Near the very end of the target's chain, in a loop, sits an isoleucine that offers a binder a greasy foothold on a surface otherwise rich in charged and polar groups. The target is a putative pterin-4-alpha-carbinolamine dehydratase from Pseudomonadota, possibly one domain of it. The binder is a nanobody. Every effect on binding described here is a prediction drawn from modelled structures, and nothing was measured.

Target sequence: MPILLDDNALKVLKSEQTSWSFETDGRGMNIELKFDGFPSAIGFIMQVAIIADKMNHHPEWSNVYSTVKIRLTTHDAGGITDLDEALAKKIDKIALQLGAISI

Starting nanobody sequence: EVQLVESGGGLVQPGGSLRLSCAASDYTFSSYSNGWYRQAPGKGREFVAAIFRSGSTYYADSVKGRFTISRDNSKNTVYLQMNSLRAEDTAVYYCAAGPVSSGELGYWGQGTQVTVSS

The two are predicted to dock like this:
């Protein structure tokens, strides 16, 4: 079962995940990524999709051309859980491998 | 191991110019997208400019037309030419390789201070 992060865990996560922006109500975390082109953006999405499927935990996201916007939250918990934290860390790795920038 | 070292910061008058440099210790520097970020006191880190592996560039709206990022692969160096500087450009500027960073996986410099004041 996903575990809602308490205030201390959120502070740690914020300090480690500086490319992510955290919603003021604590319910979600967001990143906007720019890729060199559309194929790289789609490749990123597909790699994240494989991981999200294995975790049974899926992002809210959109793509326009070379930009991908991502929101992570756990709806059933009403906030950010250990699943969101884990998925965010994997997203960071894939984005780095594909040469993305955070904007 | 890749180390990034920024230089070229300093005190400058409004309307002035500075050129920041970021030198890499390892020859693989061009294998990454490179970027500049900045952080003003008490604020979060802000994206400034990026250059992709292909050489394509991308800029924050606040600096577009005033700042130019470039890369010299023969010197393993990324530059940020900053023109028409304003007080709000005052910040510590960080060079990054792979600008999406969890603090565990990206490479970041220690930063160089830019101060724009009369």
């Amino acid at each position: 079962m996903p575990i809602l992060l308490d205030d201390n865990a959120l502070k740690v996560l914020k300090s480690e995940q500086t490319s992510w922006s955290f919603e003021t109500d604590g319910r979600g975390m967001n990143i906007e990524l720019k890729f060199d082109g559309f194929p790289s953006a789609i490749g990123f999405i597909m790699q994240v999709a494989i991981i999200a499927d294995k975790m049974n935990h899926h992002p809210e996201w959109s793509n326009v051309y070379s930009t991908v916007k991502i929101r992570l939250t756990t709806h059933d918990a009403g906030g950010i859980t250990d699943l969101d934290e884990a998925l965010a860390k994997k997203i960071d790795k894939i984005a780095l491998q594909l040469g993305a920038i955070s904007i | 191991e890749v180390q990034l070292v920024e230089s070229g910061g300093g005190l400058v008058q409004p309307g002035g110019s500075l050129r920041l440099s970021c030198a890499a210790s390892d020859y693989t520097f061009s294998s990454y997208s490179n970027g500049w970020y900045r952080q003003a006191p008490g604020k979060g880190r802000e994206f400034v400019a990026a250059i992709f592996r292909s050489g394509s560039t991308y800029y924050a709206d606040s600096v577009k037309g005033r700042f130019t990022i470039s890369r010299d692969n023969s010197k393993n160096t990324v530059y940020l030419q900053m023109n028409s500087l304003r007080a709000e450009d005052t910040a510590v500027y960080y060079c990054a390789a792979g600008p999406v960073s969890s603090g565990e996986l990206g490479y970041w410099g220690q930063g160089t201070q830019v101060t724009v004041s009369s």

Numbering runs sequentially along each chain, not by an antibody scheme. The isoleucine is the target's Ile101. In the starting model the binder's Phe47, Ala50, Phe52, Tyr58 and Pro99 packed against it. Around it lay the target's Lys34 and Asp36, its helix residues Asp92 and Lys93, and a polar loop containing Thr18 and Ser19. Each variant below was built on the incumbent, the best design up to that point.

The first variant carried S101G, in CDR3. Ser101 had made a hydrogen bond from its backbone to the target's Ser19. The S101G change was predicted to help binding, and it became the incumbent. The contacts do not explain this, since Gly101 only grazed Glu16 and Ser19 in the model. Glycine's flexibility may have let the loop settle better.

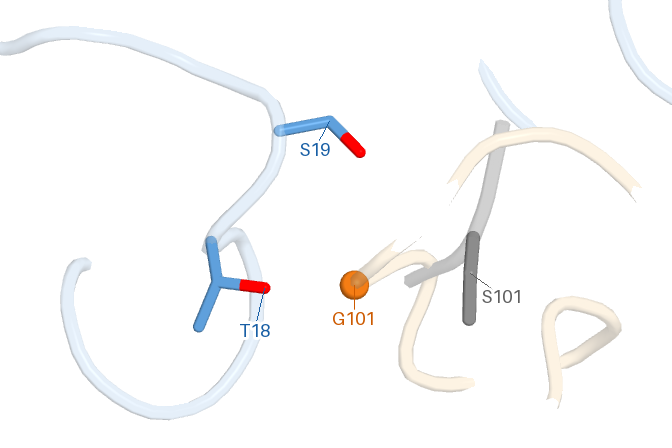
Close-up of S101G near the target's Thr18 and Ser19, with the old side chain in gray, the new one in orange and the target's residues in blue. Here and below, any dashes link polar atoms that lie close in one sampled model; the discussion ignores those that don't recur across predictions.

The next variant combined F52K/R53N in CDR2 with S102E in CDR3. Phe52 had packed on the target's Lys34, Phe35, Asp36 and Ile101, Arg53 had hydrogen-bonded to the backbone of Gln97, and Ser102 had packed on Asp92. Scored as a set, the mutations were predicted to be strongly detrimental, and the incumbent stood. The model settled on no trustworthy placement, so no new contacts can be read. A lysine facing Lys34 and a glutamate facing Asp92 would both set like charges together, a likely part of the problem.

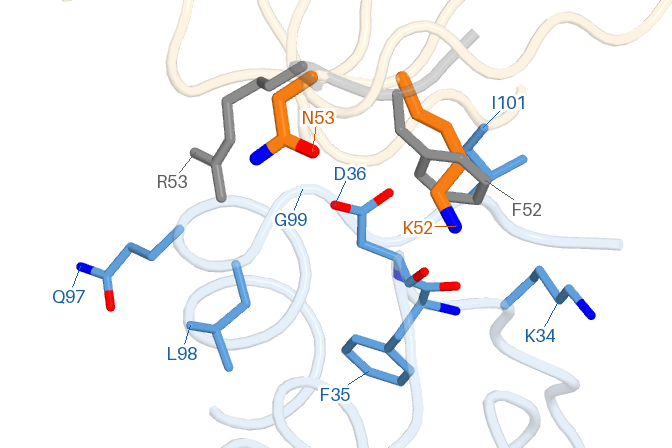
Close-up of F52K and R53N beside the target's Lys34, Phe35, Asp36, Gln97, Leu98, Gly99 and Ile101.

F52L then tested the same CDR2 position alone, where Phe52 still packed on Lys34, Phe35, Asp36 and Ile101. The predicted affinity conferred by F52L trailed that of the incumbent by a wide margin, and the mutation was dropped. Leu52 kept its packing on Phe35, Asp36 and Ile101 but lost Lys34, while the binder's Arg53 lost its hydrogen bond to the backbone of Gln97. Leucine is smaller and not aromatic, so it probably filled this site less well.

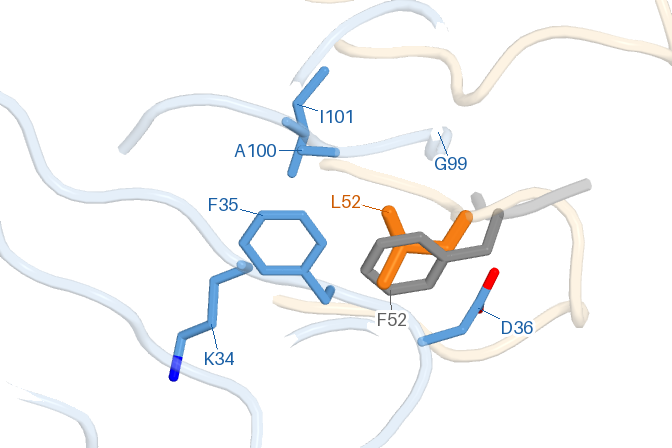
Close-up of F52L beside the target's Lys34, Phe35, Asp36, Gly99, Ala100 and Ile101.

Y58K/P99R changed one residue in CDR2 and one in CDR3. Tyr58 had packed on the target's Lys34 and Ile103, and Pro99 on Leu96. The variant was annotated as strongly affinity-lowering by prediction, and the incumbent was kept. Again the binder found no reliable placement. Lys58 would have put a positive charge close to Lys34, which probably contributed, though the two mutations cannot be separated.

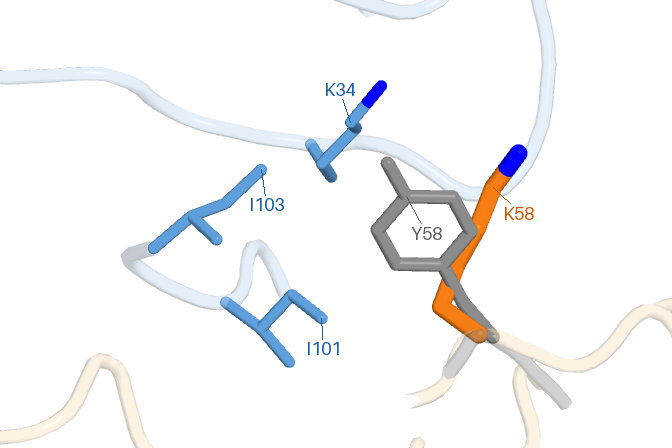
Close-up of Y58K beside the target's Lys34, Ile101 and Ile103.

G98D/S102T/L105Q altered CDR3 at three points. Gly98 and Leu105 had only brushed Leu96 of the target, and Ser102 had packed on Asp92. Together the mutations appeared inconsequential for predicted binding, and the incumbent was retained. Asp98 now packed on Leu96, but Thr102 made only glancing contact with Glu16, Gln17 and Asp92, and Gln105 held nothing steadily. Gains and losses may simply have offset one another.

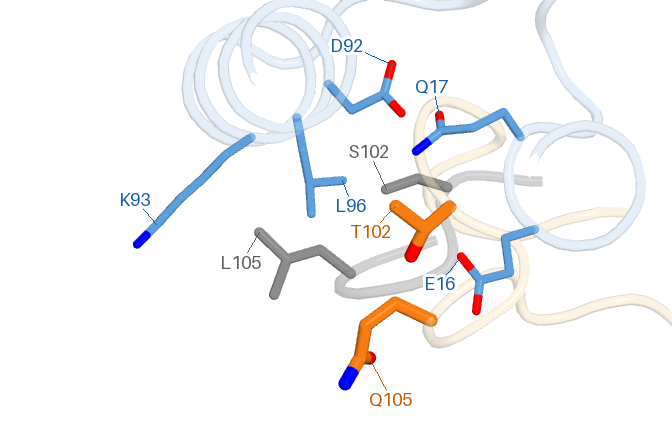
Close-up of S102T and L105Q beside the target's Glu16, Gln17, Asp92, Lys93 and Leu96.

R53Y/S56Y/V100F brought in three aromatic residues. Arg53 had hydrogen-bonded to the backbone of Gln97, Ser56 to Asp36, and Val100 had just reached Ser102. Predicted verdict: a large loss, with the incumbent unchanged. Tyr53 held no steady contact. Tyr56 packed on Lys34 and Asp36 but without the hydrogen bond, and Phe100 packed on Asp92 and Ala95. The added bulk seems not to have repaid the lost polar contacts.

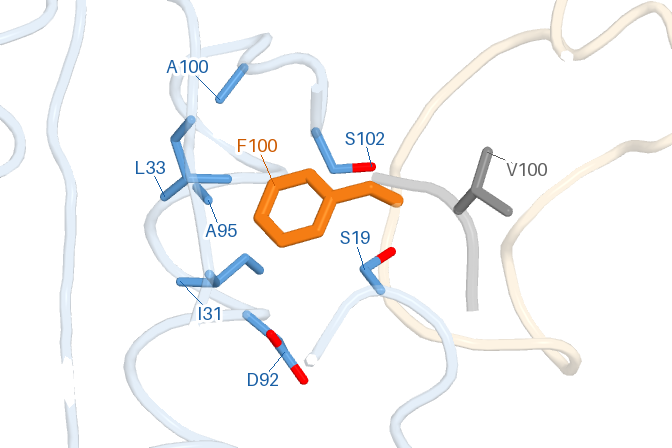
Close-up of V100F beside the target's Ser19, Ile31, Leu33, Asp92, Ala95, Ala100 and Ser102.

S54K/G101K placed a lysine in CDR2 and another in CDR3. Ser54 had hydrogen-bonded to the target's Asp36, while Gly101 lay lightly against Glu16 and Ser19. The double change was predicted to hurt binding, so neither mutation was carried forward. Despite its opposite charge, Lys54 merely skimmed Asp36, Lys101 found no lasting partner, and the whole binder shifted. Two long side chains in place of very small ones may have disturbed the fit.

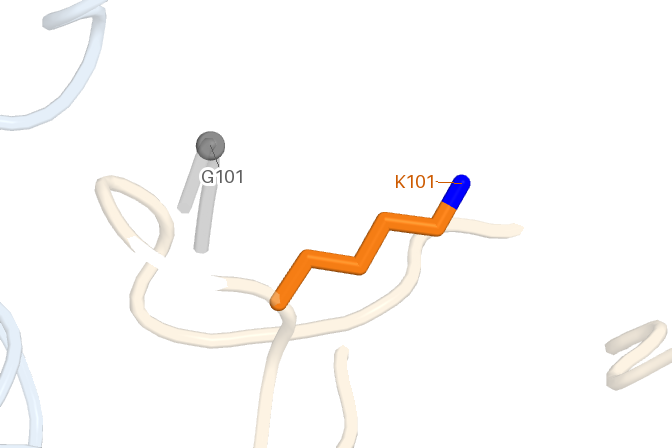
Close-up of G101K, with the old binder laid onto the new pose and no target residue close enough to be drawn.

F52G/P99F removed one aromatic ring and added another. Phe52 had packed on Lys34, Phe35, Asp36 and Ile101 of the target, and Pro99 on Leu96. Scored together, they were predicted to be strongly detrimental, and the incumbent held. No dependable placement emerged. Glycine has no side chain with which to replace Phe52's packing, which is the likeliest reason, although P99F may have added to the harm.

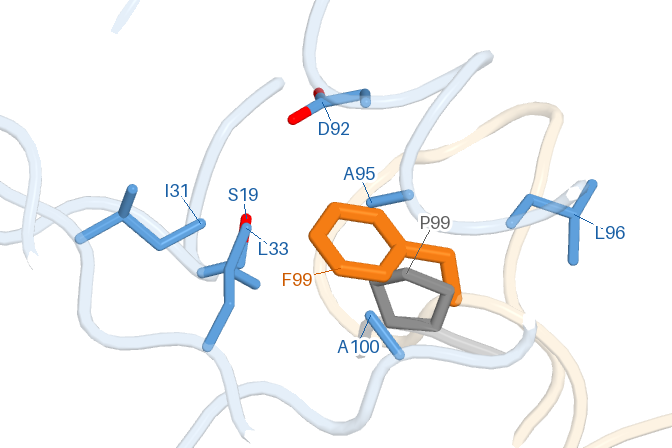
Close-up of P99F beside the target's Ser19, Ile31, Leu33, Asp92, Ala95, Leu96 and Ala100.

Y58I tested the CDR2 tyrosine by itself, starting from its packing on the target's Lys34 and Ile103. The predicted affinity conferred by Y58I trailed that of the incumbent, and Tyr58 was restored. Ile58 still packed on Lys34 but no longer on Ile103, probably because it is smaller than tyrosine and lacks the ring.

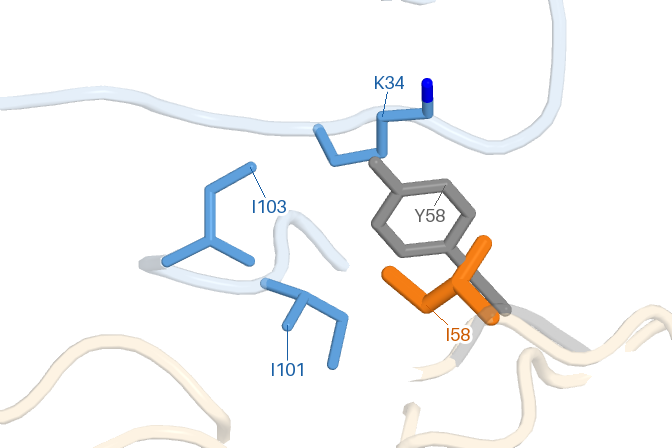
Close-up of Y58I beside the target's Lys34, Ile101 and Ile103.

P99V/G103D/E104K reworked CDR3. Pro99 had packed on Leu96, Gly103 had touched Glu16 only lightly, and Glu104 had skirted Lys89 and Lys93. The variant was annotated as affinity-enhancing by prediction, and all three mutations entered the new incumbent. Lys104 packed on Glu16 and formed a salt bridge with it. Asp103 paired backbone to backbone with Glu16, and also hydrogen-bonded to and packed on Thr18. Val99 made only slight contact with Ser19 and Ser102. The opposite charges of Lys104 and Glu16 offer a plausible reason, but the mutations were not tested apart.

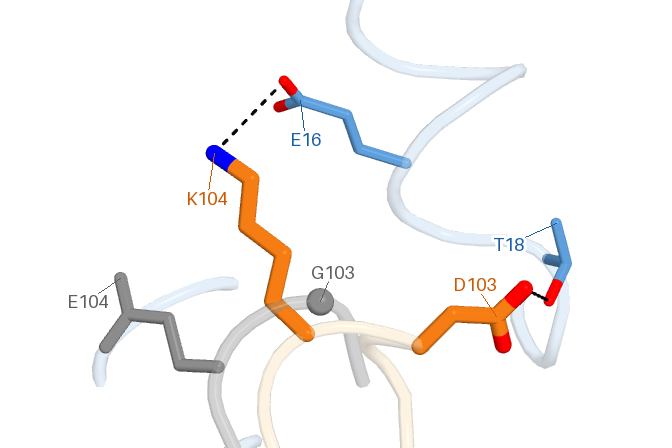
Close-up of G103D and E104K beside the target's Glu16 and Thr18, with the old binder laid onto the new pose.

Y58M/V100H/K104R followed. Tyr58 had packed on the target's Lys34 and Ile103, Val100 on Ala95, and Lys104 on Glu16, with its salt bridge. The combination appeared strongly detrimental to predicted binding, and the incumbent stayed in place. Met58 kept the tyrosine's contacts, but His100 only grazed Leu96, and Arg104 packed on Glu16 without the salt bridge. Gly101 also lost its backbone pairing with Thr18 and Ser19. Replacing greasy Val100 with a more polar histidine may have weakened the loop's hold.

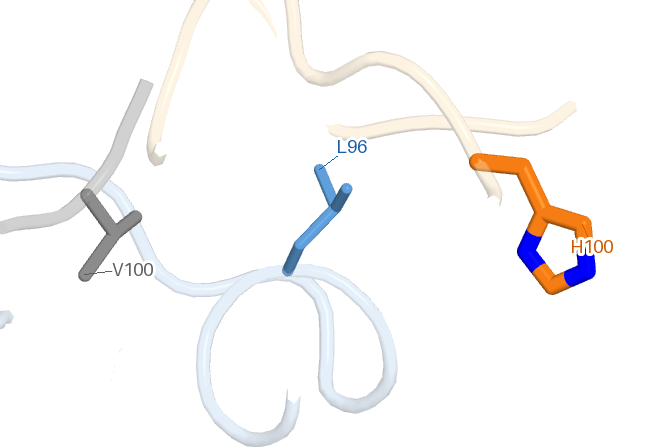
Close-up of V100H beside the target's Leu96, with the old binder laid onto the new pose.

Y58F/S102R/D103E came next. Tyr58 had its usual packing on Lys34 and Ile103, Ser102 lay loosely near Glu16, Gln17 and Asp92, and Asp103 was joined to Glu16 and Thr18. Predicted verdict: loss, with nothing carried forward. Phe58 preserved the tyrosine's packing. Arg102 packed on Gln17 and Lys89, where it met a like charge, and Glu103 packed on Lys93 instead of holding Glu16 and Thr18. The repulsion near Lys89 probably counted against the variant.

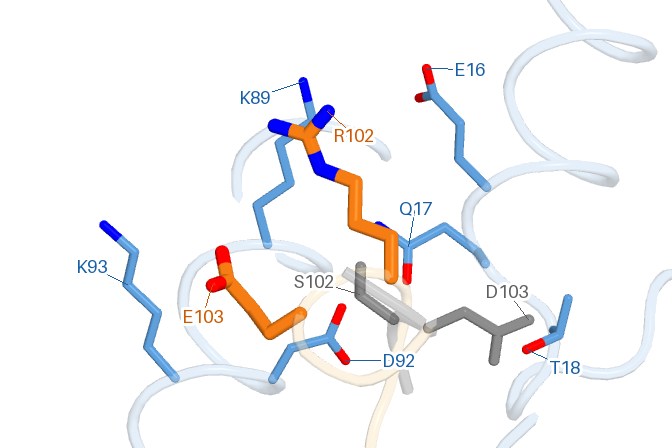
Close-up of S102R and D103E beside the target's Glu16, Gln17, Thr18, Lys89, Asp92 and Lys93.

F52Y/S102D/L105V made three conservative-looking swaps. Phe52 had packed on the target's Lys34, Phe35, Asp36 and Ile101, Ser102 had sat lightly by Glu16, Gln17 and Asp92, and Leu105 had packed on Asp92 and Lys93. As a group, the changes were predicted to hurt binding, and the incumbent remained. Tyr52 kept all of Phe52's packing and added a hydrogen bond to the backbone of Lys34. Asp102 had no steady contact, however, and Val105 only skimmed Asp92 and Leu96. An aspartate placed near Glu16 and Asp92 likely met repulsion.

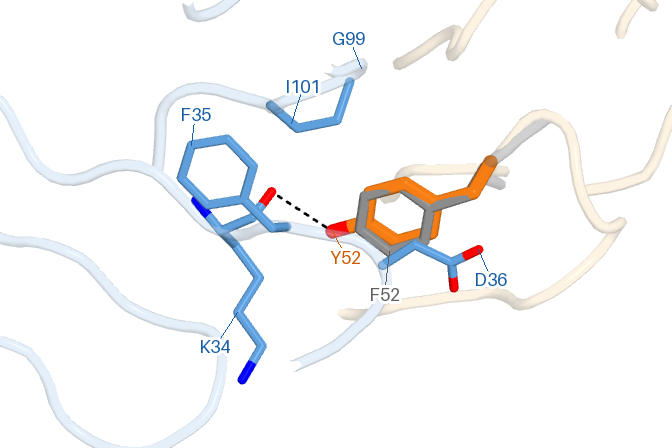
Close-up of F52Y beside the target's Lys34, Phe35, Asp36, Gly99 and Ile101.

S54W was a single mutation in CDR2, where Ser54 had hydrogen-bonded to the target's Asp36. Scored alone, it was predicted to be detrimental, and Ser54 was kept. Trp54 merely brushed Asp36, and neighbouring Ser56 lost its own hydrogen bond to that residue. New backbone hydrogen bonds from Ser102 to Gln17 and Asp92 did not make up for this. A large, mostly nonpolar ring is probably a poor partner for an acid.

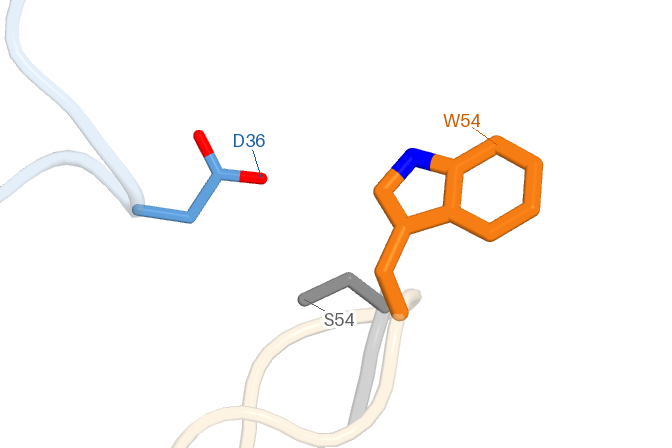
Close-up of S54W beside the target's Asp36.

G101L/K104W put two bulky greasy residues into CDR3. Gly101 had paired through its backbone with the target's Thr18 and Ser19, and Lys104 had packed on Glu16 and bridged to it. The predicted affinity conferred by G101L/K104W trailed that of the incumbent, which was retained. Leu101 held nothing steadily, Trp104 touched only Leu96 in passing, and Asp103 lost Thr18. Loss of the charge pairing with Glu16 is a likely contributor.

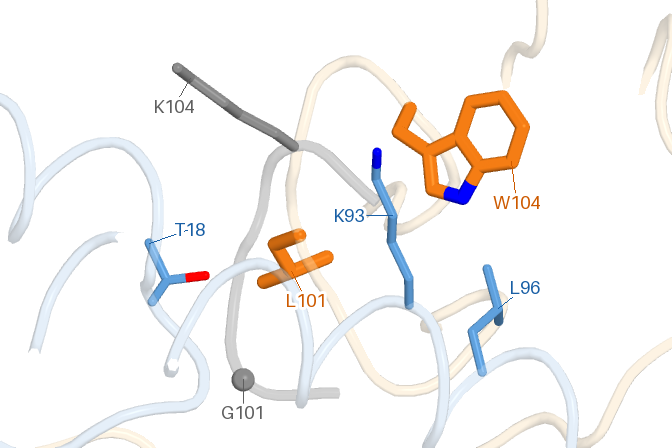
Close-up of G101L and K104W beside the target's Thr18, Lys93 and Leu96, with the old binder laid onto the new pose.

F52G/R53G/S54H changed three neighbours in CDR2. Phe52 had packed on Lys34, Phe35, Asp36 and Ile101, Arg53 had hydrogen-bonded to the backbone of Gln97, and Ser54 to Asp36. The variant was annotated as strongly affinity-lowering by prediction, and the incumbent was untouched. The model gave no trustworthy placement. Two glycines in a row strip away both the aromatic packing and the arginine's reach, which probably left the loop with little grip.

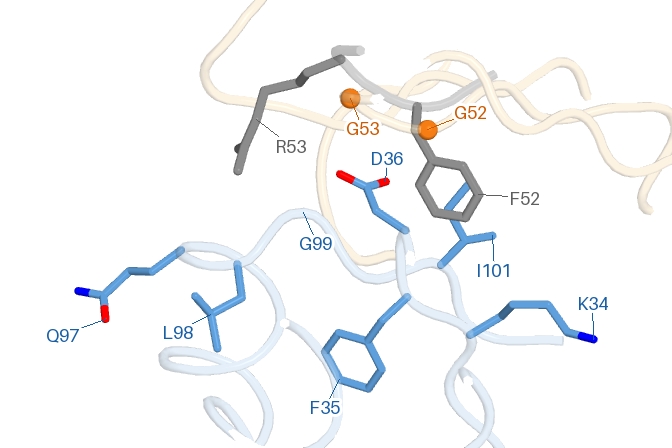
Close-up of F52G and R53G beside the target's Lys34, Phe35, Asp36, Gln97, Leu98, Gly99 and Ile101.

S33A/V99N paired a CDR1 mutation with one in CDR3. Ser33 had hydrogen-bonded to the backbone of the target's Gly99, and Val99 had lain lightly against Ser19 and Ser102. Together the mutations appeared beneficial to predicted binding, and both joined the new incumbent. Ala33 packed on Ile101. Asn99 hydrogen-bonded to Ser19 and paired backbone to backbone with Ser102. A greasy side chain facing Ile101 and a polar one facing Ser19 are each a sensible match, though their shares cannot be divided.

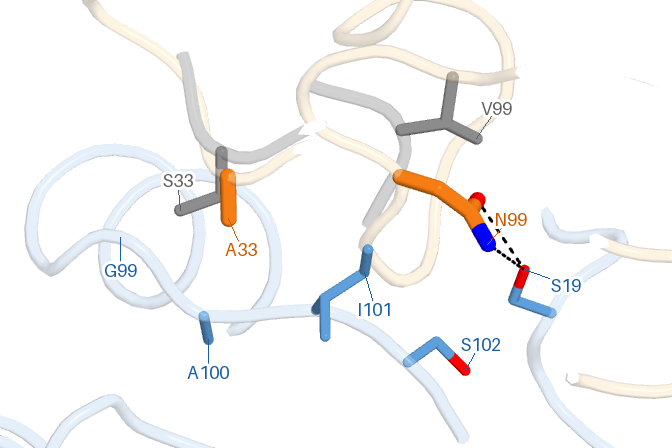
Close-up of V99N and S33A beside the target's Ser19, Gly99, Ala100, Ile101 and Ser102.

S56Y/V100P/L105Y spanned CDR2 and CDR3. Ser56 had hydrogen-bonded to Asp36, and Leu105 had packed on Asp92 and Lys93. Val100 had packed on Asp92, Ala95, Leu96 and Ala100, with a backbone hydrogen bond to Ser19. Predicted verdict: a large loss, leaving the incumbent as it was. Tyr56 packed on Asp36 without the hydrogen bond, Pro100 kept only Ala95 and Ala100 of its former packing, and Tyr105 exchanged Lys93 for Leu96. Proline's rigidity may have disturbed the loop, since Asn99 and Gly101 also lost backbone pairings.

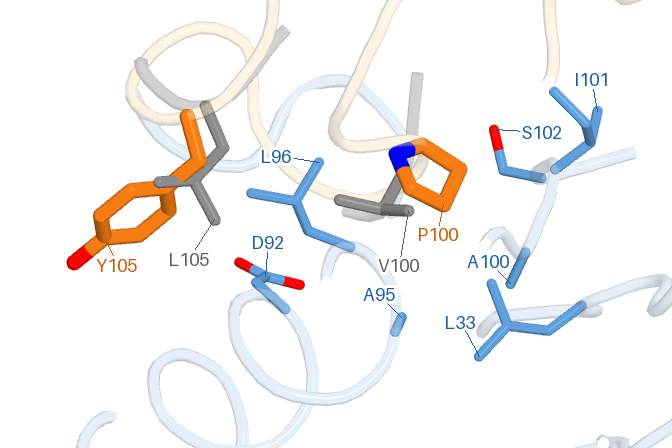
Close-up of V100P and L105Y beside the target's Leu33, Asp92, Ala95, Leu96, Ala100, Ile101 and Ser102.

The overall best was therefore the incumbent that S33A/V99N had produced. It differs from the start by S33A, P99N, S101G, G103D and E104K, and was predicted to bind far better than the starting design.

Final nanobody sequence: EVQLVESGGGLVQPGGSLRLSCAASDYTFSSYANGWYRQAPGKGREFVAAIFRSGSTYYADSVKGRFTISRDNSKNTVYLQMNSLRAEDTAVYYCAAGNVGSDKLGYWGQGTQVTVSS

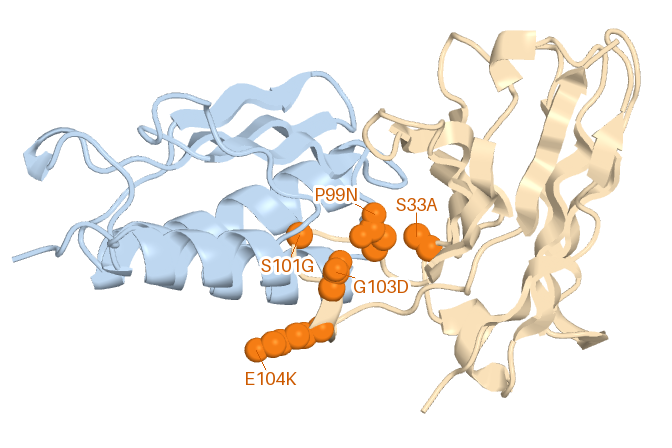
The whole final complex, with the target in pale blue, the binder in pale orange and the side chains that differ from the start shown as orange spheres.

What the predictions favor for this target is a greasy, aromatic centre with polar and charged contacts at its edges. At the centre, position 52 wants a large aromatic ring against Ile101 and Lys34. Leucine failed there alone, lysine and glycine failed in company, and tyrosine kept the packing but was never isolated. Position 58 favors tyrosine over isoleucine, while phenylalanine and methionine remain unresolved. A small alanine at 33 suits Ile101. Facing Asp36, positions 54 and 56 favor small, hydroxyl-bearing serine, and tryptophan at 54 is best avoided. In CDR3, the favored pattern is asparagine at 99 for Ser19, compact and greasy valine at 100, glycine at 101, aspartate at 103 for Thr18, and lysine at 104 for Glu16. Only the glycine was supported by a mutation tested alone. Serine at 102 and leucine at 105 were never bettered, though their substitutes always came in combination. The things to avoid are added acid near Glu16 and Asp92, added positive charge near Lys34 and Lys89, and bulk where the loop runs close to the target.